A tryptophan on a short helix is the landmark of this site, which extends across neighbouring strands and loops. The target is the regulatory subunit of a cation:proton antiporter from Paenibacillaceae, possibly just one domain of it, and the binder is an 86-residue, three-helix miniprotein. All structures and binding effects here are computed, not measured, and may be mistaken.

Target sequence: MEIKVGESSHARGKTIANLQLWQQTGATIIALRRGTEISISPGPHVILREDDILVVVGDEQVQRRTDLFINQAAET

Starting binder: SNEPEESLIKRISKIFKKFAKIFKKFRASKNIKERAKYYIRGLEELKKEAKDEDDEELEEAIEKLKKNFKEDVKIYLKYNDDDDDD

Modelled complex:
Amino acid sequence: MEIKVGESSHARGKTIANLQLWQQTGATIIALRRGTEISISPGPHVILREDDILVVVGDEQVQRRTDLFINQAAET
Amino acid sequence: SNEPEESLIKRISKIFKKFAKIFKKFRASKNIKERAKYYIRGLEELKKEAKDEDDEELEEAIEKLKKNFKEDVKIYLKYNDDDDDD
């Protein structure tokens, strides 16, 4: 599954390690798309940017949690 | 989009799906350190499968995933250990 780091995403400016994605959702980031480049198995120190696309794996429940985690709407 | 990387992404995704049952067993909430140990063991099984399929590129990608995962968990535990020492 692919998830875009949106303009308003809390993931912007965080490293992959600081995002704590696996710890919070169980998802594994297997690739990062940035413009025309693809990084396989991006390291924990990579800093996420707007419009980055995270390629993740996990079961259906994990994938849904990840989408919510990355693309959470601002609290109202 | 790069075709070789796209193919590798698909093969990684496929092998994770093939072994999903191993990861299901370890999805229950446990101590994060124990979850990580079982997750690393799962990645080792994926690497073995890639080796048995003679897919060296996939094998190397899984090894890199394992190394990055270990570093991620080490950062997490160090970070939380410092906060929880009292």

At the outset, the binder's first helix lies along the target's strands, its second meets target Trp22, and its third follows the target loop from Ser41 to Pro44. Every replacement is in the binder, and each variant is made from, and compared with, the best design so far.

## Variant 1

With Ile22→Leu, Asp72→Ile and Asp85→Ile, predicted affinity rises. Only position 72, in the third helix, touches the target steadily. It trades a hydrogen bond to target Gln23 for packing against target Ala17 and Pro44, nonpolar neighbours that plausibly suit isoleucine better than a charge. All three replacements are kept.

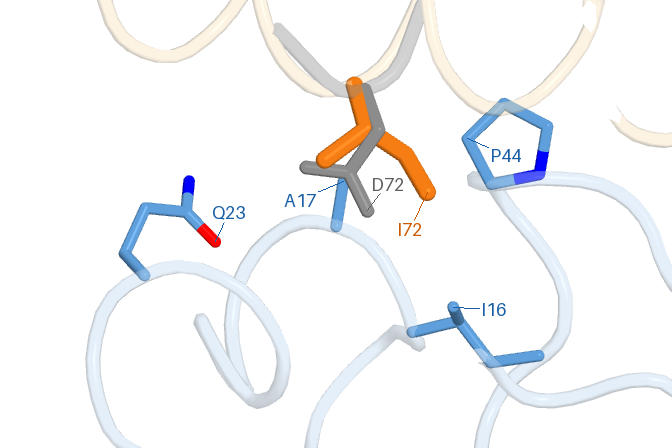
Asp72→Ile near target Ala17, Gln23 and Pro44, with the old side chain gray, the new one orange and target residues blue. In every panel, a dashed line is a polar contact in that particular model; the text goes by what most predictions agree on, which may be fewer bonds.

## Variant 2

Glu6→Ala, Leu8→Arg, Leu65→Thr and Ile75→Gln score far below the best design so far. The first helix loses Glu6's salt bridge to target Arg33 and most of Leu8's packing on target Ile40. Thr65 hydrogen-bonds to target Ser41 but no longer covers target Ile30. Any of these losses could contribute.

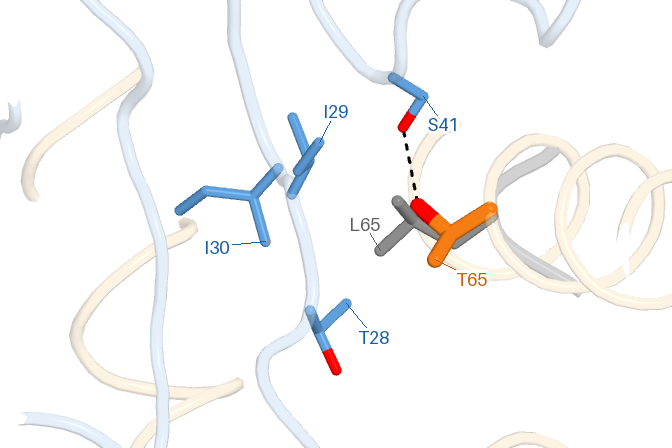
Leu65→Thr beside target Thr28, Ile30 and Ser41.

## Variant 3

Arg27→Leu, Phe69→Lys, Ile72→Phe and Tyr76→Gln make the modelled interaction much weaker. Phe72 reaches more of the target, but the loop after the binder's first helix loses Arg27's salt bridge to target Asp59 and hydrogen bond to target Gln61. Lys69 also puts a charge where an aromatic ring met target Trp22.

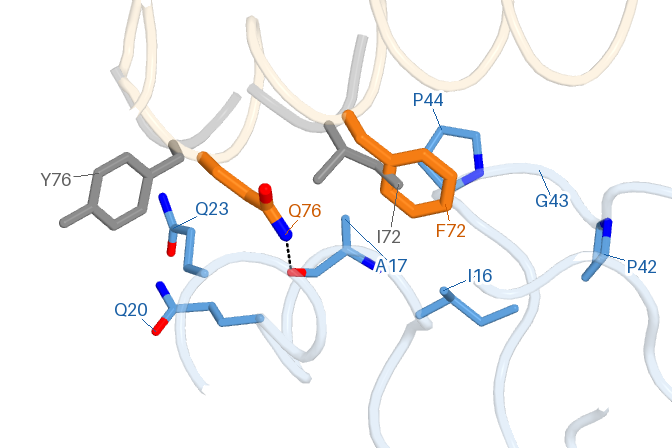
Ile72→Phe and Tyr76→Gln among target Ala17, Gln20, Gln23 and Pro44.

## Variant 4

Ala20→Glu, Tyr39→Phe, Leu65→Ile and Val73→Met come out ahead in the prediction. Met73 rests against target Trp22 and Gln23, where valine only grazed the tryptophan. In the second helix, Phe39 keeps its ring on Trp22 and packs against target Thr28 instead of hydrogen-bonding to it. Ile65 still covers target Ile30, and Glu20 makes no lasting contact. Fuller nonpolar packing around the tryptophan may be the benefit, and all four carry forward.

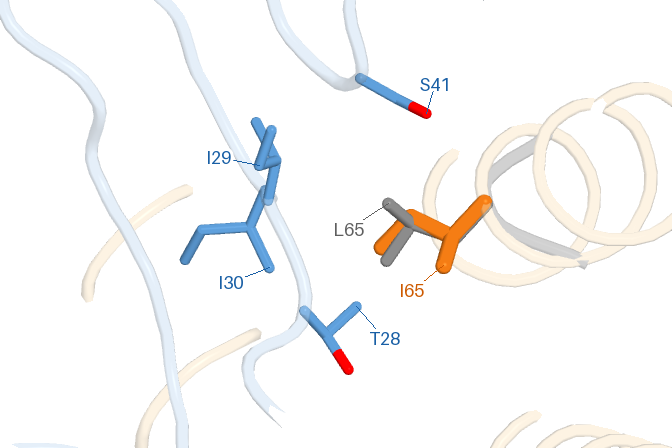
Leu65→Ile next to target Thr28, Ile30 and Ser41.

## Variant 5

Predicted affinity falls sharply with Ile12→Leu, Arg35→Tyr, Asn68→Phe and Tyr76→Phe. Binder Asn68 hydrogen-bonds to both the backbone and side chain of target Ser41. Phenylalanine spreads over that loop but can form neither bond, and binder Lys64's bond to the backbone of target Ile40 also disappears. This stretch seems to need polar partners.

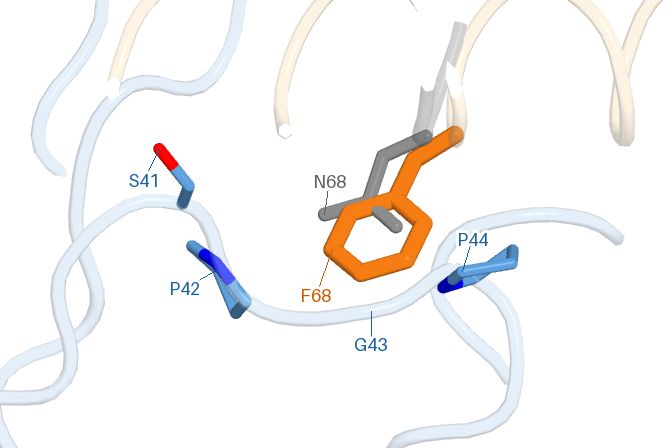
Asn68→Phe along the target loop from Ser41 to Pro44.

## Variant 6

Phe39→Ile, Ile65→Leu, Glu71→Asn and Tyr76→Phe are together predicted to be harmful. Ile39 still meets target Trp22 but no longer reaches target Thr28. The shorter Asn71 gives up a hydrogen bond to target His45 and most of the packing on target Pro44. Leu65 regains contact with target Ser41, apparently without making up the difference.

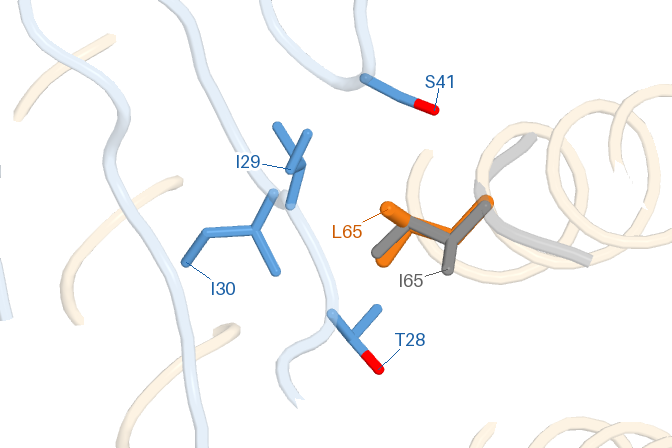
Ile65→Leu facing target Thr28, Ile30 and Ser41.

## Variant 7

The modelled interaction gets weaker with Asn2→Glu, Ser13→Thr, Lys64→Arg and Tyr76→His. Near the binder's N-terminus, Glu2 loses asparagine's contact with target Ile38. His76 leaves target Gln23 and bonds to the backbone of target Ala17, while Arg64 preserves lysine's contacts and Thr13 settles on target Val57. The contacts suggest no single cause.

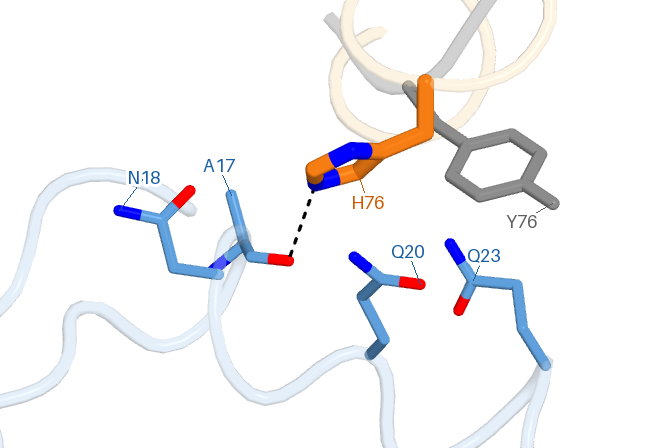
Tyr76→His with target Ala17, Asn18, Gln20 and Gln23.

## Variant 8

Glu6→Ala, Phe16→Met, Ala36→Phe and Ile75→Val come out far behind in the prediction. The salt bridge to target Arg33 is lost again, and Val75 falls short of target Ala17. Phe36 makes less contact with target Trp22 than alanine does, perhaps because a ring cannot fit there. Met16 retains target Val57 and adds Thr28.

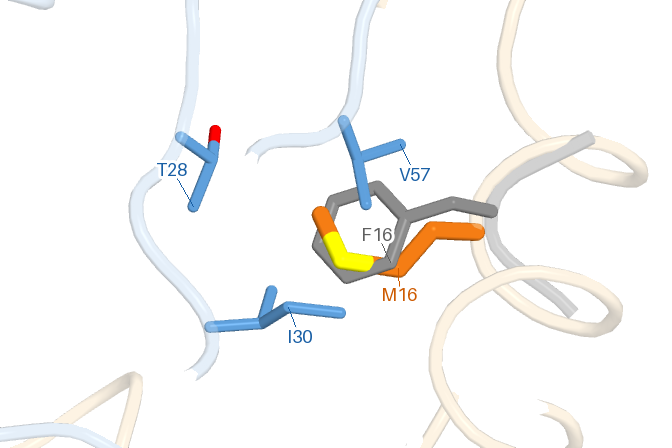
Phe16→Met over target Thr28, Ile30 and Val57.

## Variant 9

Ile65→Val, Glu71→Asp and Tyr76→Phe leave predicted affinity about level, and are not kept. Phe76 packs on target Gln20 and Gln23 as tyrosine does, so the hydroxyl looks dispensable. Val65 loses target Ile30 and Asp71 loses the bond to target His45. Their apparent tolerance weakens the case for blaming those same losses in variants 2 and 6.

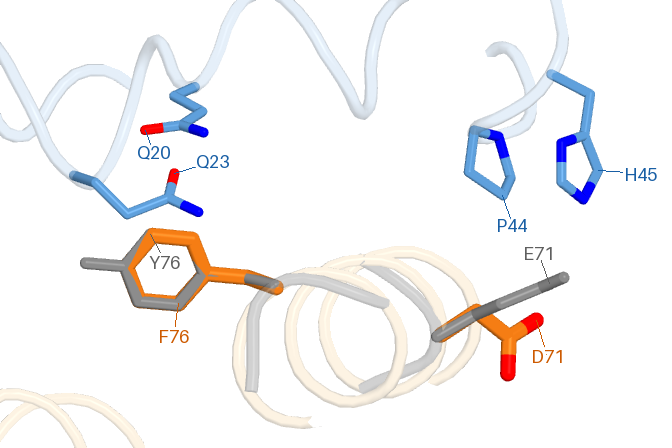
Tyr76→Phe and Glu71→Asp with target Gln20, Gln23, Pro44 and His45.

## Variant 10

Glu5→Lys, Ser13→Lys, Tyr79→Gln and Asp81→Pro score above the best design so far. In the first helix, Lys5 lays its long chain across target Ile38 and Ile40 and hydrogen-bonds to the Ile38 backbone, while Lys13 forms a salt bridge with target Glu2. At the end of the third helix, Gln79 bonds to target Asn18, where tyrosine had no steady partner. Pro81 stays clear of the target. The new polar contacts probably help, though none is tested alone, and all four replacements are adopted.

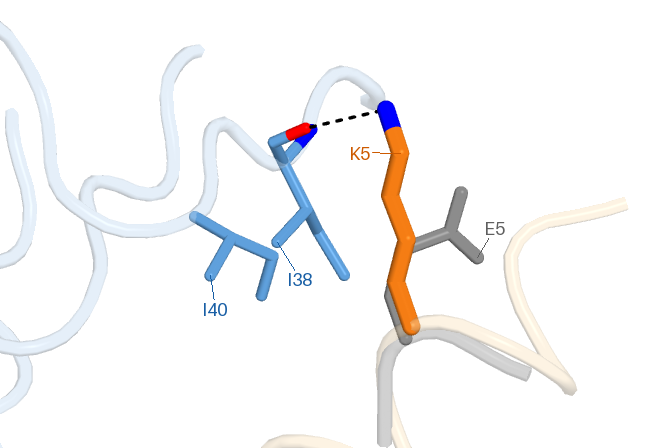
Glu5→Lys against target Ile38 and Ile40.

## Variant 11

After Glu6→Leu, Leu8→Tyr and Gln79→Gly, the modelled interaction is far weaker. Leu6 and Tyr8 still pack on target Ile38 and Ile40, respectively, but leucine cannot pair with target Arg33. Glycine removes the bond to target Asn18, and binder Lys13 parts from target Glu2. Packing alone seems a poor substitute for these polar links.

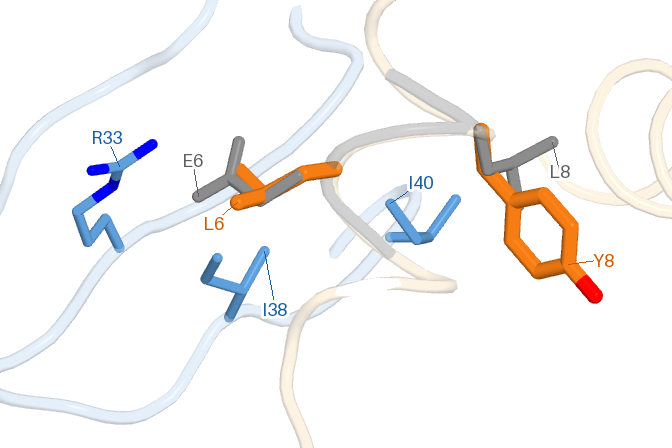
Glu6→Leu and Leu8→Tyr near target Arg33, Ile38 and Ile40.

## Variant 12

Glu6→Gln, Leu8→Tyr, Lys24→Leu and Arg35→Ile bring a large fall in predicted affinity. Glutamine has glutamate's shape without its charge, so it keeps target Ile38 but loses the salt bridge to target Arg33. Tyr8 comes away from target Ile40. Binder Lys13 and Arg27 lose their salt bridges too, a reminder that replacements can disturb unchanged residues.

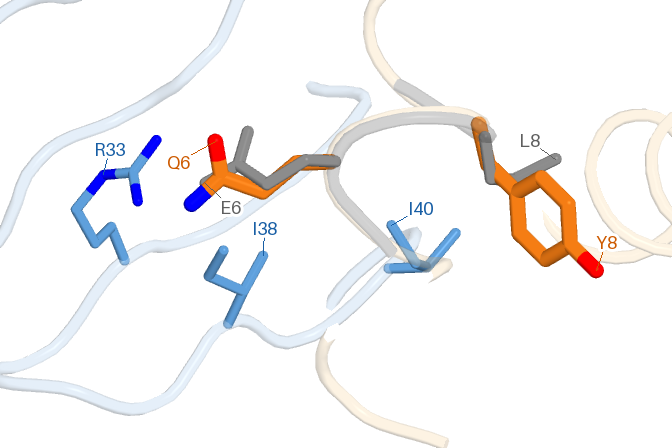
Glu6→Gln and Leu8→Tyr beside target Arg33, Ile38 and Ile40.

## Variant 13

Leu8→Met, Phe39→His, Lys64→Arg and Phe69→Met are predicted to be harmless as a set, but are not adopted. The methionines preserve packing on target Ile40 and Trp22, and His39 hydrogen-bonds to target Trp22 and Thr28. These may offset Arg64's looser contact with the target and the loss of binder Lys13's salt bridge.

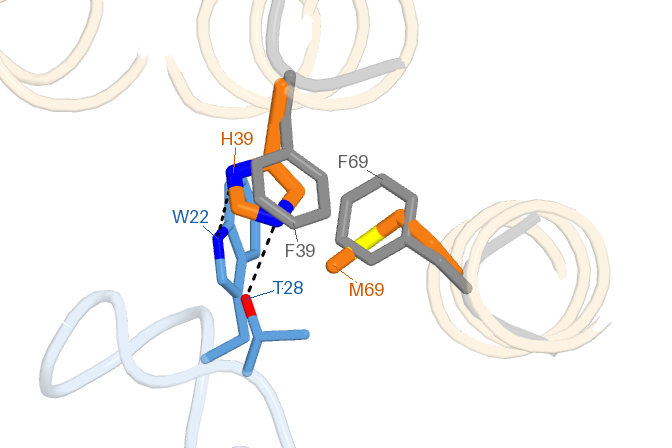
Phe39→His and Phe69→Met around target Trp22 and Thr28.

## Variant 14

Ile9→Pro, Phe16→Gly, Arg27→Ala and Ala36→Pro score far below the best design so far. The binder shifts on the target. Pro9 loses target Ala31 and Ile40, Gly16 only brushes target Val57, and Ala27 cannot pair with target Asp59. Proline and glycine both tend to destabilize helices, which may compound these losses.

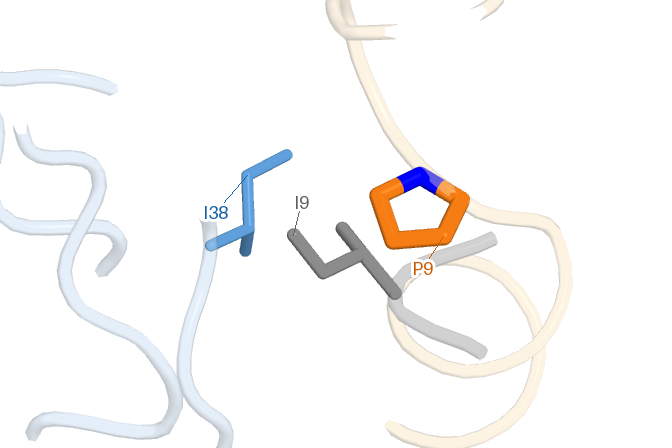
Ile9→Pro near target Ile38, with the old binder superimposed on the new pose.

## Variant 15

Predicted affinity hardly moves with Ile12→Leu, Lys13→Ile, Arg41→Lys and Asn68→Asp, so the best design so far stays. Leu12 still covers target Ile30, and Asp68 retains a hydrogen bond to target Ser41, unlike the phenylalanine of variant 5. Ile13 gives up the salt bridge to target Glu2, which therefore looks optional. Binder position 41 has no steady target contact either way.

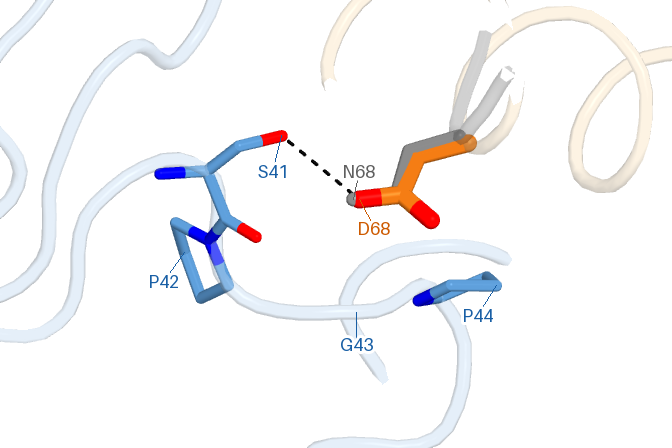
Asn68→Asp at the target loop from Ser41 to Pro44.

## Variant 16

Glu20→Leu, Arg35→His, Phe39→Tyr and Lys64→Val come out behind in the prediction. His35 and Tyr39 both stay on target Trp22, and the tyrosine restores the bond to target Thr28. However, Val64 cannot bond to the backbone of target Ile40. Leu20 also moves against target Asp59, whose salt bridge with binder Arg27 disappears, possibly the costlier change.

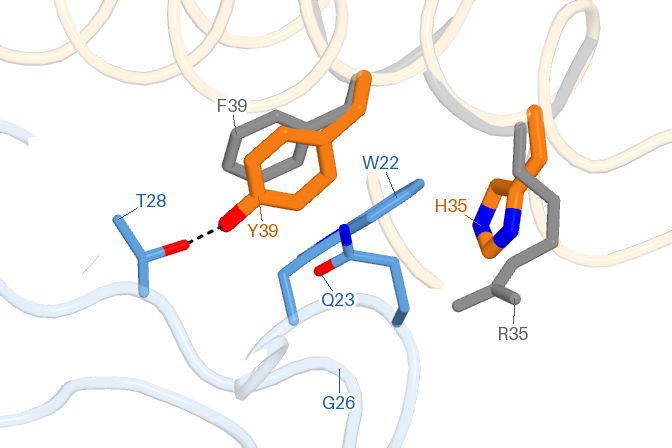
Phe39→Tyr and Arg35→His near target Trp22, Gln23 and Thr28.

## Variant 17

With Lys5→Phe, Ile9→Val and Lys64→Tyr, the modelled interaction is essentially unchanged, and the replacements are set aside. Phe5 covers target Ile38 and Ile40, while the smaller Val9 only skims the strands. Tyr64 stays on target Ser41. Both lysines' hydrogen bonds to the target backbone are gone, suggesting that neither is essential when a large side chain keeps the packing.

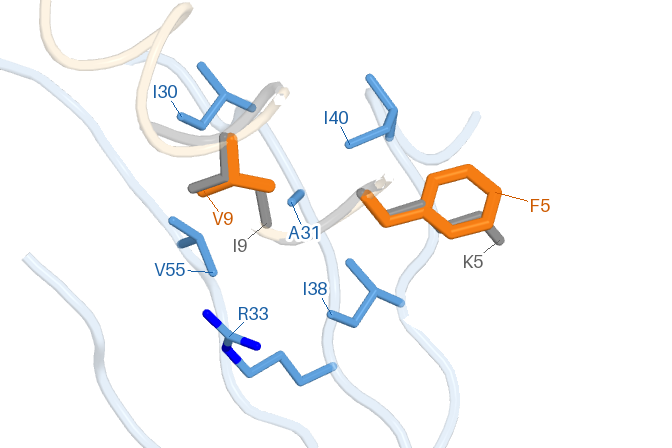
Ile9→Val and Lys5→Phe over target Ile30, Ala31, Ile38 and Ile40.

## Variant 18

Asn2→Tyr, Glu6→Trp, Ile32→Phe and Ile75→Val lower predicted affinity. Tyr2 loses the hydrogen bond to the backbone of target Thr36, and Trp6 finds no steady partner in place of target Arg33. Phe32 keeps isoleucine's contacts, though binder Ala36 slips off target Trp22. Added bulk does not appear to compensate for the missing polar pairs.

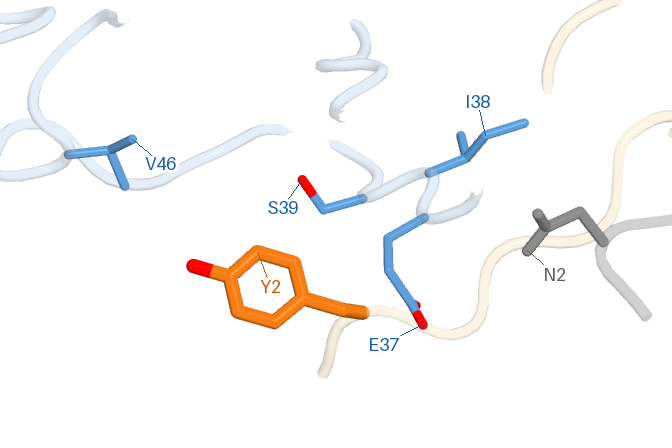
Asn2→Tyr near target Glu37 and Ile38, with the old binder superimposed on the new pose.

## Variant 19

Arg35→Glu, Lys64→His and Tyr76→Leu are predicted to be harmful in combination. Leu76 keeps target Gln20 but loses Gln23, and His64 drops the bond to target Ile40. Glu35 still packs on target Trp22, although an anion is generally a poorer partner than arginine for an aromatic face. The binder's salt bridges to target Glu2 and Asp59 also vanish.

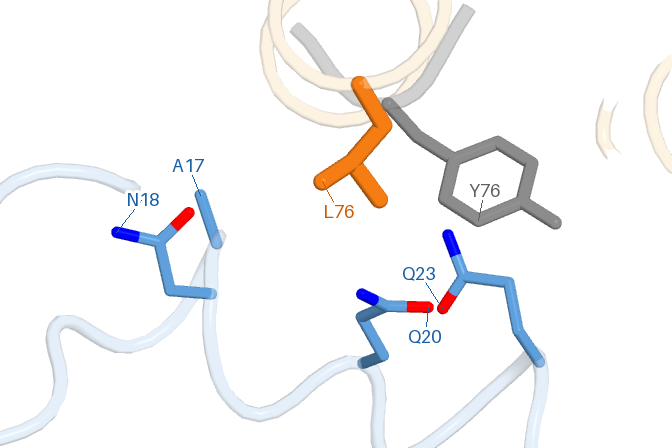
Tyr76→Leu among target Ala17, Asn18, Gln20 and Gln23.

## The resulting design and its target

The best design overall is variant 10, which also carries the replacements of variants 1 and 4. It comes out far ahead of the starting binder in the prediction, with a confidently modelled interface.

Final binder: SNEPKESLIKRIKKIFKKFEKLFKKFRASKNIKERAKYFIRGLEELKKEAKDEDDEELEEAIEKIKKNFKEIMKIYLKQNPDDDID

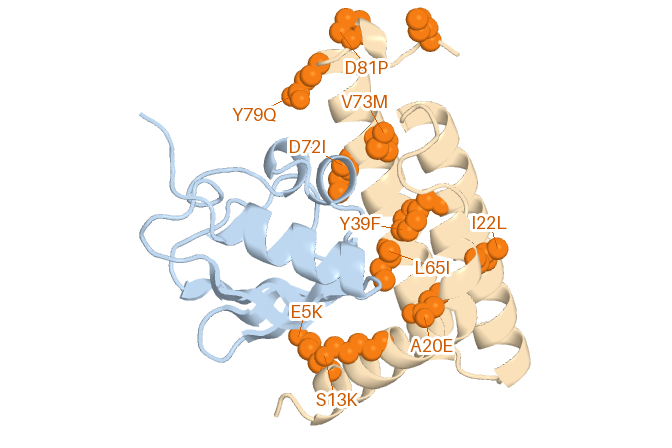
The final complex, with the target pale blue, the binder pale orange and side chains that differ from the start shown as orange spheres.

Because replacements come in groups, the lessons for single positions are inferences. The predictions favor enclosing target Trp22 with binder Ile32, Arg35, a small Ala36, a ring at 39 and nonpolar side chains at 69 and 73. They also favor covering the target's hydrophobic strands with aliphatic residues at binder positions 8, 9, 12 and 65 and phenylalanine at 16. Along the third helix, they prefer a small hydrogen-bonding residue at 68 for target Ser41, isoleucines at 72 and 75 for target Ala17, and tyrosine or phenylalanine at 76 for target Gln20 and Gln23.

Two charge pairs stand out: binder Glu6 with target Arg33, and binder Arg27 with target Asp59. Every variant that breaks either one has lower predicted affinity, whereas binder positions 5, 13, 64 and 71 allow some latitude. The predictions argue against removing those two pairs, putting bulky rings at binder positions 36 or 68, and placing proline or glycine in the middle of the helices that face the target.